A tryptophan on a β-strand offers a binder its broad aromatic ring at this site on [ribosomal protein bS18]-alanine N-acetyltransferase from a Hydrogenedentes bacterium. All structures and binding outcomes described here come from computation, not measurement.

Target sequence: MTPANETTLCFVPLDKLHLDEVLAIEVEAYPEPWTRGMFRDEIRNKKSYFYVAFVEQALVGYGGFWLVLDEAHITSLTIRDTMRSRGLGRRLLEFIEDAARRSGARMTTLEVRESNYRARRLYNSAGYRIVGFRRGYYAKTDESAIVMLKEL

Starting minibinder, 90 residues: EVKFSDLSPEEKEAFYRKFPIFKPLVEKYGVDLDPIFEFLQKGGKLSPSARRYAELLIMRLARLAREEGVSDEEFDEAFEKGMEEFLKER

This is the structural model for those sequences.
């Protein structure tokens, strides 16, 4: 067994050429998927650091964050359904955390529904802790979404 | 088109009198208040991404305030009071 497995998973910045495959995964993964325009906005957003993950030549996932002061707020973390349960979600999360450190962030945060026990277990095992609930200041927000934080 | 960063020193001090919780944080951490100022001026009527960014920045400031001994309840009360005062002058 060679270390080739470590080199077969790679991450590159989101580009417009990835949008068809990203949207296919997004629609399969979420009942309220992001639109093509929302992903295109991430490419243009200077505060956004958004990546796609490949196993060899196959796009298997994507995710990224917005840099807010010294905090990297994770906006998406998604692995193709047929590729889940292989540790790829954890590897993508670790890559995003490294990218956040390189951007100057001192912590990562994310929002997850309280009922999403699978995602919460992943984040708990990765060292995230609950620090509150999602808040809005002019409109009510979904209080079932918890905010988790990890210090980098 | 009016940004917080474009305000005169006197206008900035008037803002800080409505939002006293922000001044020590801006001074200590170098916070760019432009996104929050736009959020306040427009009553939250921003593009979804601009609105969300401003809300995340406010939440980060609340956590920094906690590190300086300001409880979440104190932060929220001070922010809500500032919003009310800000809206009266529009």
């Amino acid at each position: 067994m060679t270390p080739a497995n470590e080199t077969t998973l790679c991450f590159v910045p989101l580009d417009k050429l990835h949008l068809d495959e990203v949207l296919a995964i997004e629609v399969e993964a979420y009942p309220e998927p992001w639109t093509r325009g929302m992903f295109r906005d991430e490419i243009r957003n200077k505060k956004s650091y958004f990546y796609v993950a490949f196993v060899e030549q196959a796009l298997v996932g994507y995710g990224g964050f917005w840099l807010v002061l010294d905090e990297a707020h994770i906006t998406s973390l998604t692995i193709r359904d047929t590729m889940r349960s292989r540790g790829l979600g954890r590897r993508l999360l670790e890559f995003i955390e490294d990218a956040a450190r390189r951007s100057g962030a001192r912590m990562t945060t994310l929002e997850v529904r309280e009922s999403n026990y699978r995602a919460r277990r992943l984040y708990n095992s990765a060292g995230y802790r609950i620090v509150g609930f999602r808040r809005g200041y002019y409109a009510k927000t979904d209080e079932s979404a918890i905010v988790m934080l990890k210090e980098l | 088109e009016v940004k917080f960063s474009d305000l005169s020193p006197e206008e900035k001090e008037a803002f800080y009198r409505k939002f006293p919780i922000f001044k020590p944080l801006v001074e200590k951490y170098g916070v760019d208040l432009d996104p929050i100022f736009e959020f306040l001026q427009k009553g939250g009527k921003l593009s979804p991404s601009a609105r969300r960014y401003a809300e995340l920045l406010i939440m980060r400031l609340a956590r920094l305030a906690r590190e300086e001994g300001v409880s979440d309840e104190e932060f929220d009360e001070a922010f809500e009071k500032g919003m009310e005062e800000f809206l009266k002058e529009r």

The binder docks mainly through helix 4. Its Ser49, Arg52, Tyr53 and Leu56 surround that tryptophan, target Trp66, while its Arg60 and Arg63 pair with target Glu71. Every replacement below is in the binder, and each mutant is compared with its parent, the best design up to that point.

## Mutant 1

Two helix 4 replacements, p.Ser49Asn and p.Arg52Lys, give a predicted gain in binding. Asn49 still touches target Trp66 and also reaches target Trp34. Lys52 keeps the salt bridge to target Glu111, meets target His73, hydrogen bonds to target Tyr137 and avoids the arginine's close approach to positive target Arg134. The binder shifts, giving up some packing on target Tyr137 and Tyr138, while its Asp32 pairs with target Lys47 and its Tyr53 bonds to the backbone of target Leu67. Better polar pairing may explain the gain. Both replacements are carried forward.

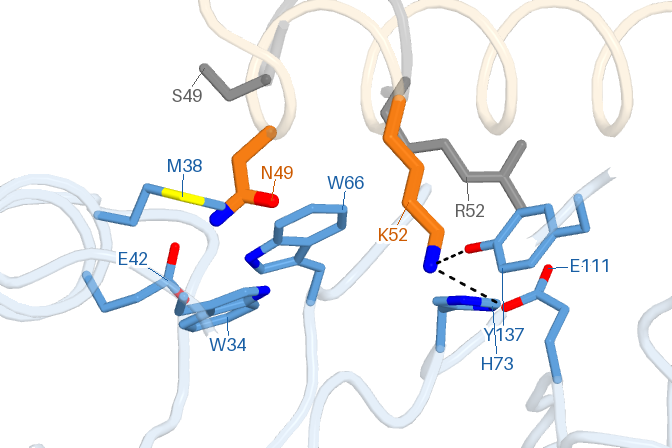
The p.Arg52Lys and p.Ser49Asn replacements, with old side chains gray, new ones orange, and target residues including Trp34, Trp66, His73 and Glu111 blue. Dashes in these pictures mark polar contacts in a single prediction; the text counts only contacts that most of the models share.

## Mutant 2

With p.Asn49Ser, p.Arg51Val and p.Glu55Asp in helix 4, the design is predicted to bind more weakly. Ser49 loses target Trp34. Positions 51 and 55, previously unengaged, now contact the target from Gly136 to Ala139, but the binder moves and Lys52 loses its hydrogen bond to target Tyr137. The added contacts apparently do not repay what is disturbed.

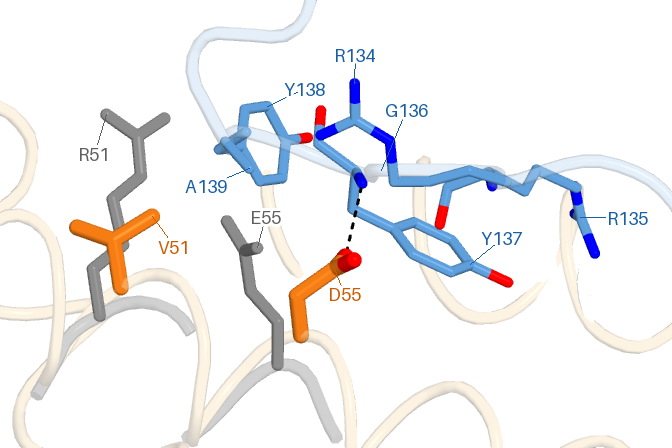
The p.Glu55Asp and p.Arg51Val replacements beside target Arg134 through Ala139.

## Mutant 3

Combining p.Lys18Met in helix 1, p.Met59Asp in helix 4 and p.Glu80Lys in helix 5 yields a design predicted to bind more tightly. None of these positions holds a steady target contact in either parent or mutant, so the contacts do not explain the gain. All three replacements enter the new parent.

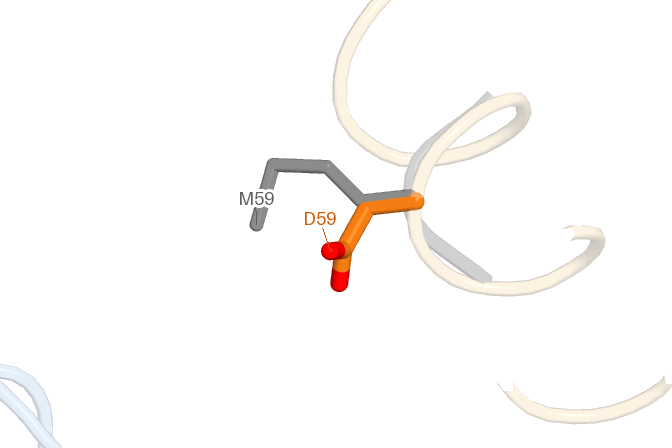
The p.Met59Asp replacement, with no target residue near enough to draw.

## Mutant 4

The loop replacement p.Asp32Glu, with p.Asn49Gly and p.Arg60Glu in helix 4, produces a large predicted loss. In the parent, Asp32 pairs with target Lys47, Asn49 rests on target Trp66, and Arg60 forms salt bridges with target Asp70 and Glu71. The mutant cannot be placed reliably, so its contacts are unknown. Repulsion between Glu60 and the acidic pair is plausible, and glycine may also loosen the helix.

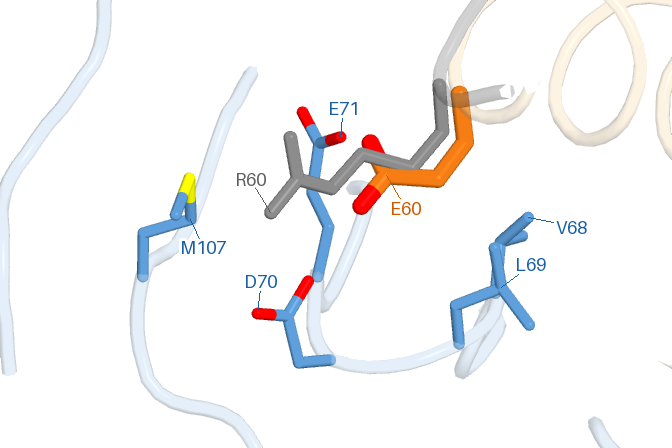
The p.Arg60Glu replacement with target Leu69, Asp70 and Glu71.

## Mutant 5

Predicted binding is essentially unchanged by p.Pro9Glu and p.Arg17Lys in helix 1 together with p.Gly43Pro in a loop. Neither the old nor the new side chains engage the target. Binder Lys52 loses a hydrogen bond that the parent makes to target His73, at no evident cost. The parent is retained.

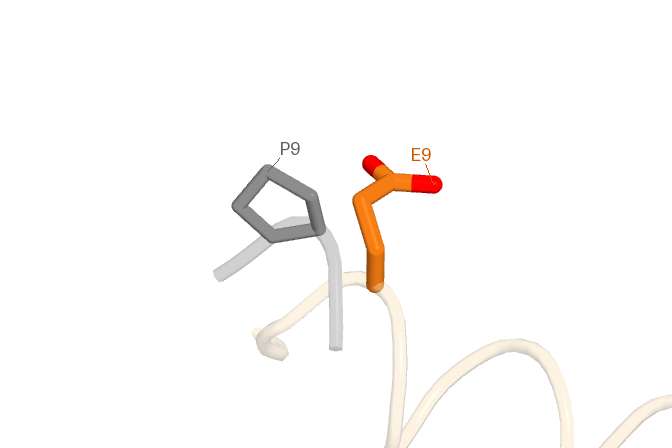
The p.Pro9Glu replacement, with no target residue in drawing range.

## Mutant 6

A mutant carrying p.Val31Ser in a loop and p.Tyr53Leu in helix 4 is predicted to bind much more weakly. Ser31 gives up the valine's contact with target Leu69. Leu53 keeps target Trp66 but loses target Lys47 and Val68 and, lacking a hydroxyl, the hydrogen bond to the backbone of target Leu67. Both replacements remove packing, so either could contribute.

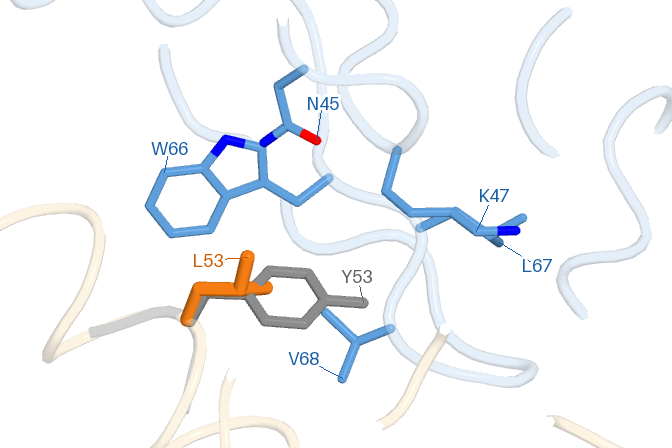
The p.Tyr53Leu replacement among target Lys47, Trp66, Leu67 and Val68.

## Mutant 7

Pairing p.Val31Ile with p.Asn49Met brings a large predicted loss. Ile31 lies against target Leu69 as valine does, and Met49 extends beyond target Trp66 to target Trp34 and Met38. The bond from Lys52 to target His73 disappears, but mutant 5 tolerates that. The contacts offer no clear explanation: touching more of the target need not help.

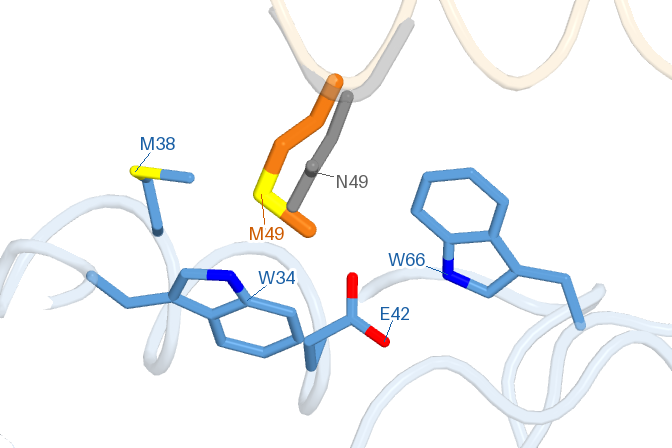
The p.Asn49Met replacement near target Trp34, Met38, Glu42 and Trp66.

## Mutant 8

When p.Val31Ile accompanies p.Leu56Phe and p.Leu57Gly in helix 4, predicted binding falls sharply. Ile31 and Phe56 keep their predecessors' partners, but Gly57 only grazes target Val68 and Leu69, which the leucine covers. The binder shifts, and Lys52 separates from target His73 and Glu111. Lost hydrophobic cover and the broken salt bridge are both plausible causes.

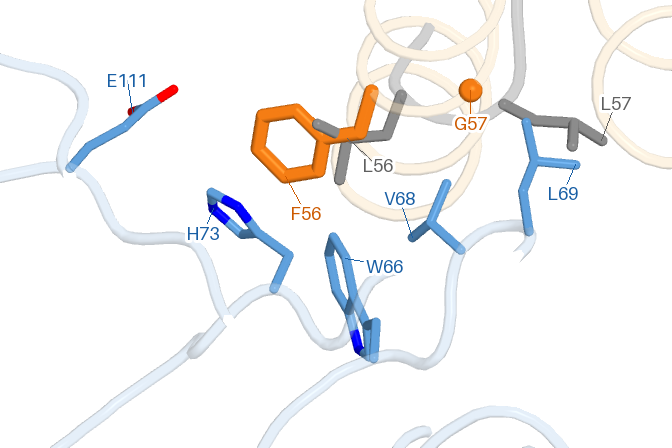
The p.Leu56Phe and p.Leu57Gly replacements with target Trp66, Val68, Leu69 and His73.

## Mutant 9

The helix 1 replacements p.Pro9Glu and p.Ala14Glu leave predicted binding about level. Neither position has a lasting target contact before or after, which probably explains why the extra negative charge is tolerated. Neither replacement is kept.

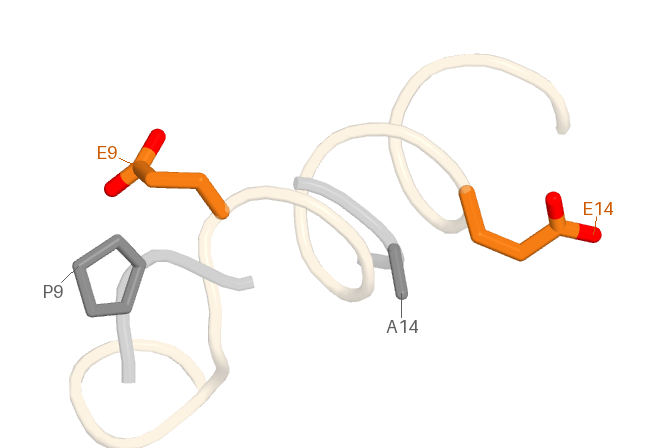
The p.Pro9Glu and p.Ala14Glu replacements, with no target residue close enough to show.

## Mutant 10

The design bearing p.Val31Phe, p.Asn49Trp and p.Arg63His is predicted to bind far more weakly. Phe31 stays on target Leu69, and Trp49 adds target Trp34 and Met38. However, His63, shorter than arginine and usually neutral, loses the salt bridge from helix 4 to target Glu71, and binder Asp32 loses its bridge to target Lys47. The added aromatic surface seems a poor exchange for these charge pairs.

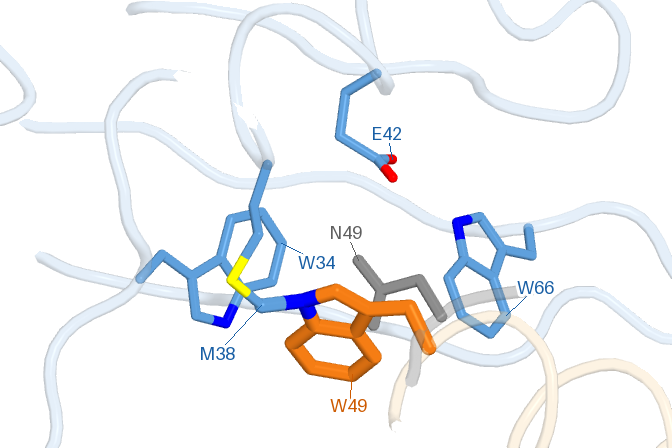
The p.Asn49Trp replacement beside target Trp34, Met38 and Trp66.

## Mutant 11

Introducing p.Asp6Glu in a loop and p.Glu68Leu in helix 4 makes little difference to predicted binding. Both positions remain without steady target contacts. Binder Lys52 loses its hydrogen bond to target Tyr137, suggesting that this bond alone is dispensable. The parent stands.

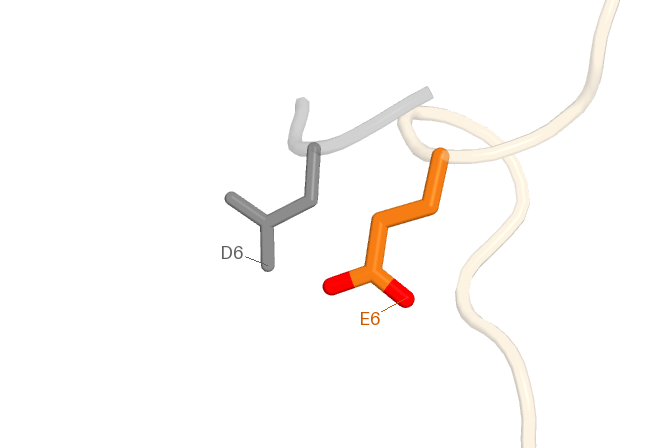
The p.Asp6Glu replacement, too far from the target for any of its residues to appear.

## Mutant 12

A predicted loss follows from p.Arg17Ala, p.Asn49Ser and p.Arg51Val. Position 17 remains unengaged, Ser49 keeps target Trp66, and Val51 just brushes target Tyr138 and Ala139. The binder repositions, and Lys52 loses target His73 and its bond to target Tyr137. Mutant 2 shares the replacements at 49 and 51 and also shifts, which implicates that pair without separating its members.

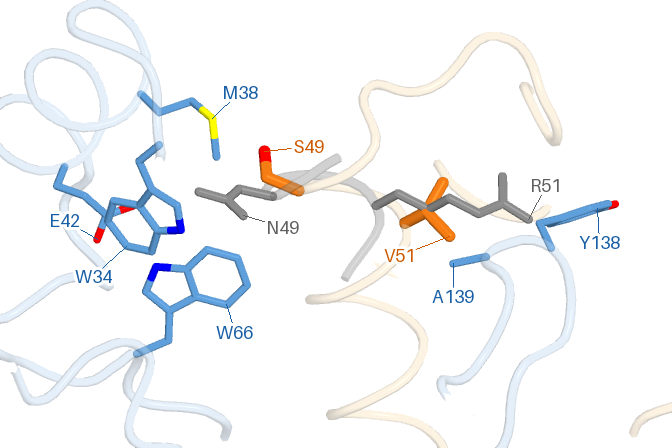
The p.Asn49Ser and p.Arg51Val replacements with target Trp66, Tyr138 and Ala139.

## Mutant 13

Together, p.Leu56Lys and p.Arg60Asn weaken predicted binding greatly. Lys56 leaves target Trp66 and pairs with target Glu71, but also brings its charge near target Arg134. Asn60 makes hydrogen bonds to target Glu71 and the backbone of target Val68 in place of the arginine's salt bridges. Charging a hydrophobic contact and neutralizing the partner of an acidic patch could each be costly.

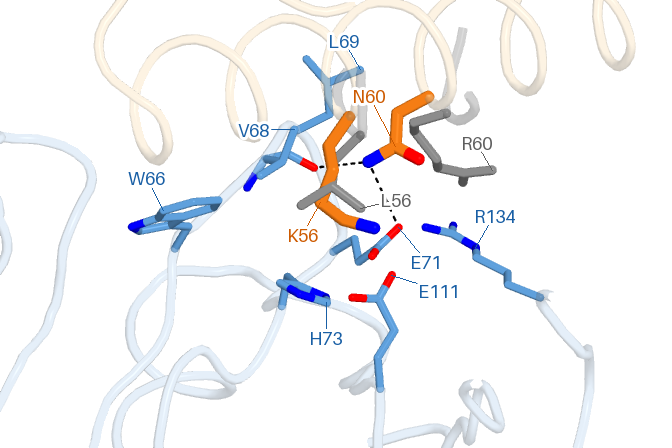
The p.Leu56Lys and p.Arg60Asn replacements with target Trp66, Val68, Glu71 and Arg134.

## Mutant 14

The helix 4 combination p.Asn49Leu, p.Tyr53Ala and p.Leu61Met is predicted to bind much more weakly. Leu49 adds a contact with target Asp41, while Met61 loses a glancing one with target Leu69. Ala53 retains only target Trp66, the binder moves, and its Asp32 no longer pairs with target Lys47. As in mutant 6, removing the tyrosine's packing and hydrogen bond is a likely contributor.

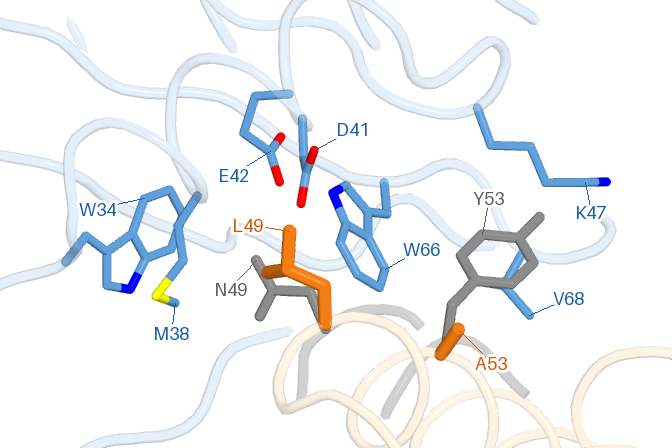
The p.Asn49Leu and p.Tyr53Ala replacements with target Asp41, Lys47, Trp66 and Val68.

## Mutant 15

With p.Ala14Glu in helix 1 and p.Leu46Ile in a loop, the mutant is predicted to bind about as well as the parent. Neither position engages the target in either form, consistent with the neutral result. The replacements are not carried forward.

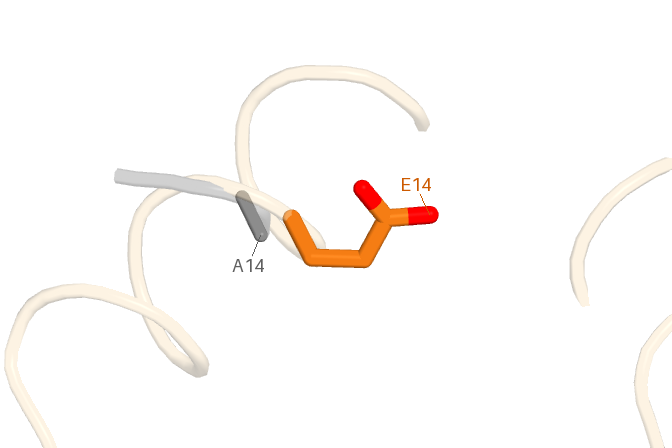
The p.Ala14Glu replacement, with no target residue nearby to draw.

## Mutant 16

The set p.Lys52Arg, p.Leu56Phe and p.Arg60Ser gives a large predicted loss. Arg52 keeps the salt bridge to target Glu111 but trades target His73 and Tyr137 for target Thr75. Phe56 leaves target Trp66 and Val68, and Ser60 offers only a hydrogen bond to target Glu71. In the shifted complex, binder Leu57 also loses target Val68 and Leu69, so both packing and charge pairing appear to suffer.

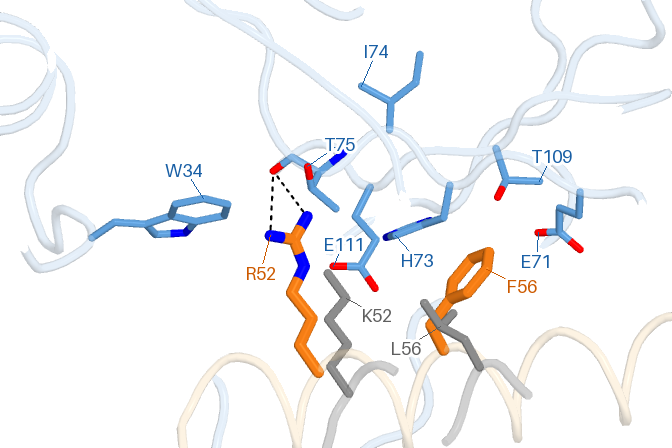
The p.Lys52Arg and p.Leu56Phe replacements with target Glu71, His73, Thr75 and Glu111.

## Mutant 17

For p.Val31Ile, p.Tyr53Trp and p.Leu56His, the prediction is much weaker binding. Ile31 still meets target Leu69. Trp53 loses the backbone bond to target Leu67, and both it and His56 lose target Val68. His56 hydrogen bonds to target His73, while Lys52 parts from that residue and from target Glu111. The new rings seem to fit this strand surface less well than tyrosine and leucine.

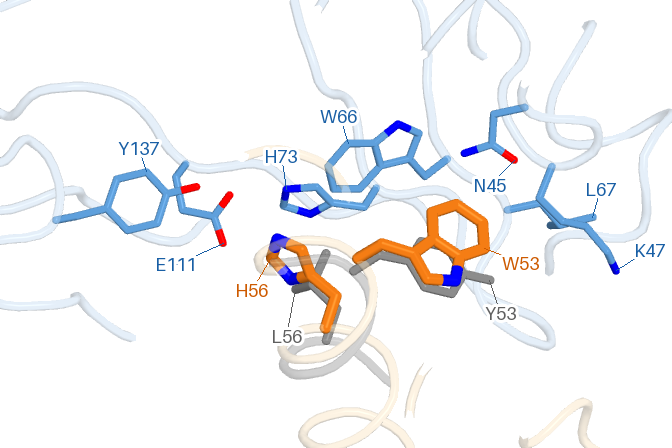
The p.Tyr53Trp and p.Leu56His replacements with target Lys47, Trp66, Leu67 and His73.

## Mutant 18

Making p.Tyr53Phe, p.Leu56Met and p.Leu61Lys results in a large predicted loss. No dependable arrangement of the complex emerges, so only the old contacts can guide interpretation. Phenylalanine lacks the hydroxyl for bonding to the backbone of target Leu67, methionine is more flexible than the leucine against target Trp66, and lysine puts a charge at a position that skims target Leu69. Any of these may matter.

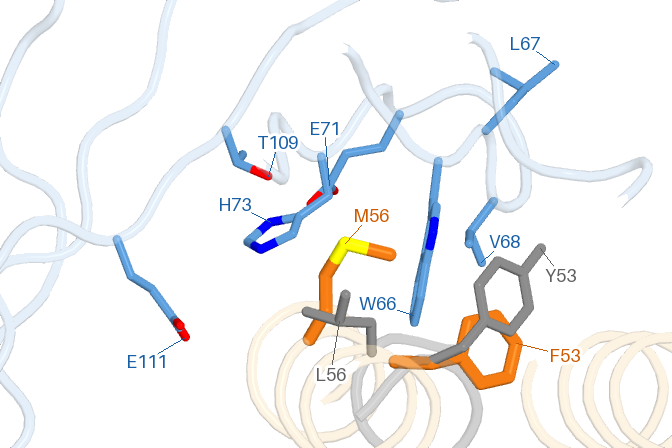
The p.Leu56Met and p.Tyr53Phe replacements with target Trp66, Leu67, Val68 and His73.

## The resulting design

The best design overall is mutant 3, which carries p.Lys18Met, p.Ser49Asn, p.Arg52Lys, p.Met59Asp and p.Glu80Lys. It is predicted to bind much more tightly than the starting design, and its interface is modelled with confidence.

Final sequence: EVKFSDLSPEEKEAFYRMFPIFKPLVEKYGVDLDPIFEFLQKGGKLSPNARKYAELLIDRLARLAREEGVSDEEFDEAFKKGMEEFLKER

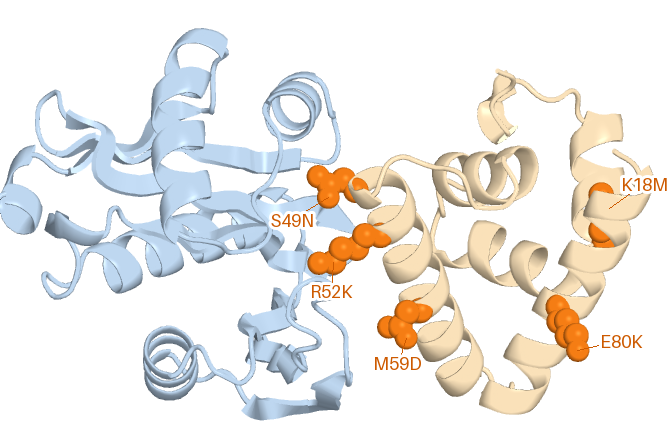
The whole final complex, with the target pale blue, the binder pale orange and side chains that differ from the start as orange spheres.

Because every mutant combines replacements, preferences at single positions are inferences. The predictions favor a helix with a hydrophobic center laid across target Trp66, Val68 and Leu69: leucines at binder positions 56 and 57, and a tyrosine at 53 that both packs and bonds to the target backbone. Complementary charges flank this center, with binder Lys52 facing target Glu111, Arg60 facing target Asp70 and Glu71, Arg63 supporting the latter, and Asp32 facing target Lys47. The favored design also has asparagine at 49 against target Trp66 and valine at 31 against target Leu69, and every mutant that departs from either shows a predicted loss.

The predictions argue against removing or reversing the positive charges at 60 and 63, replacing Tyr53 even with another aromatic residue, putting a ring or charge at 56, or stripping the side chain from 57. They show no reward for combinations that seek extra contact through bulk at 49 or valine at 51. Binder positions away from the interface, such as 6, 9 and 14, appear far more tolerant.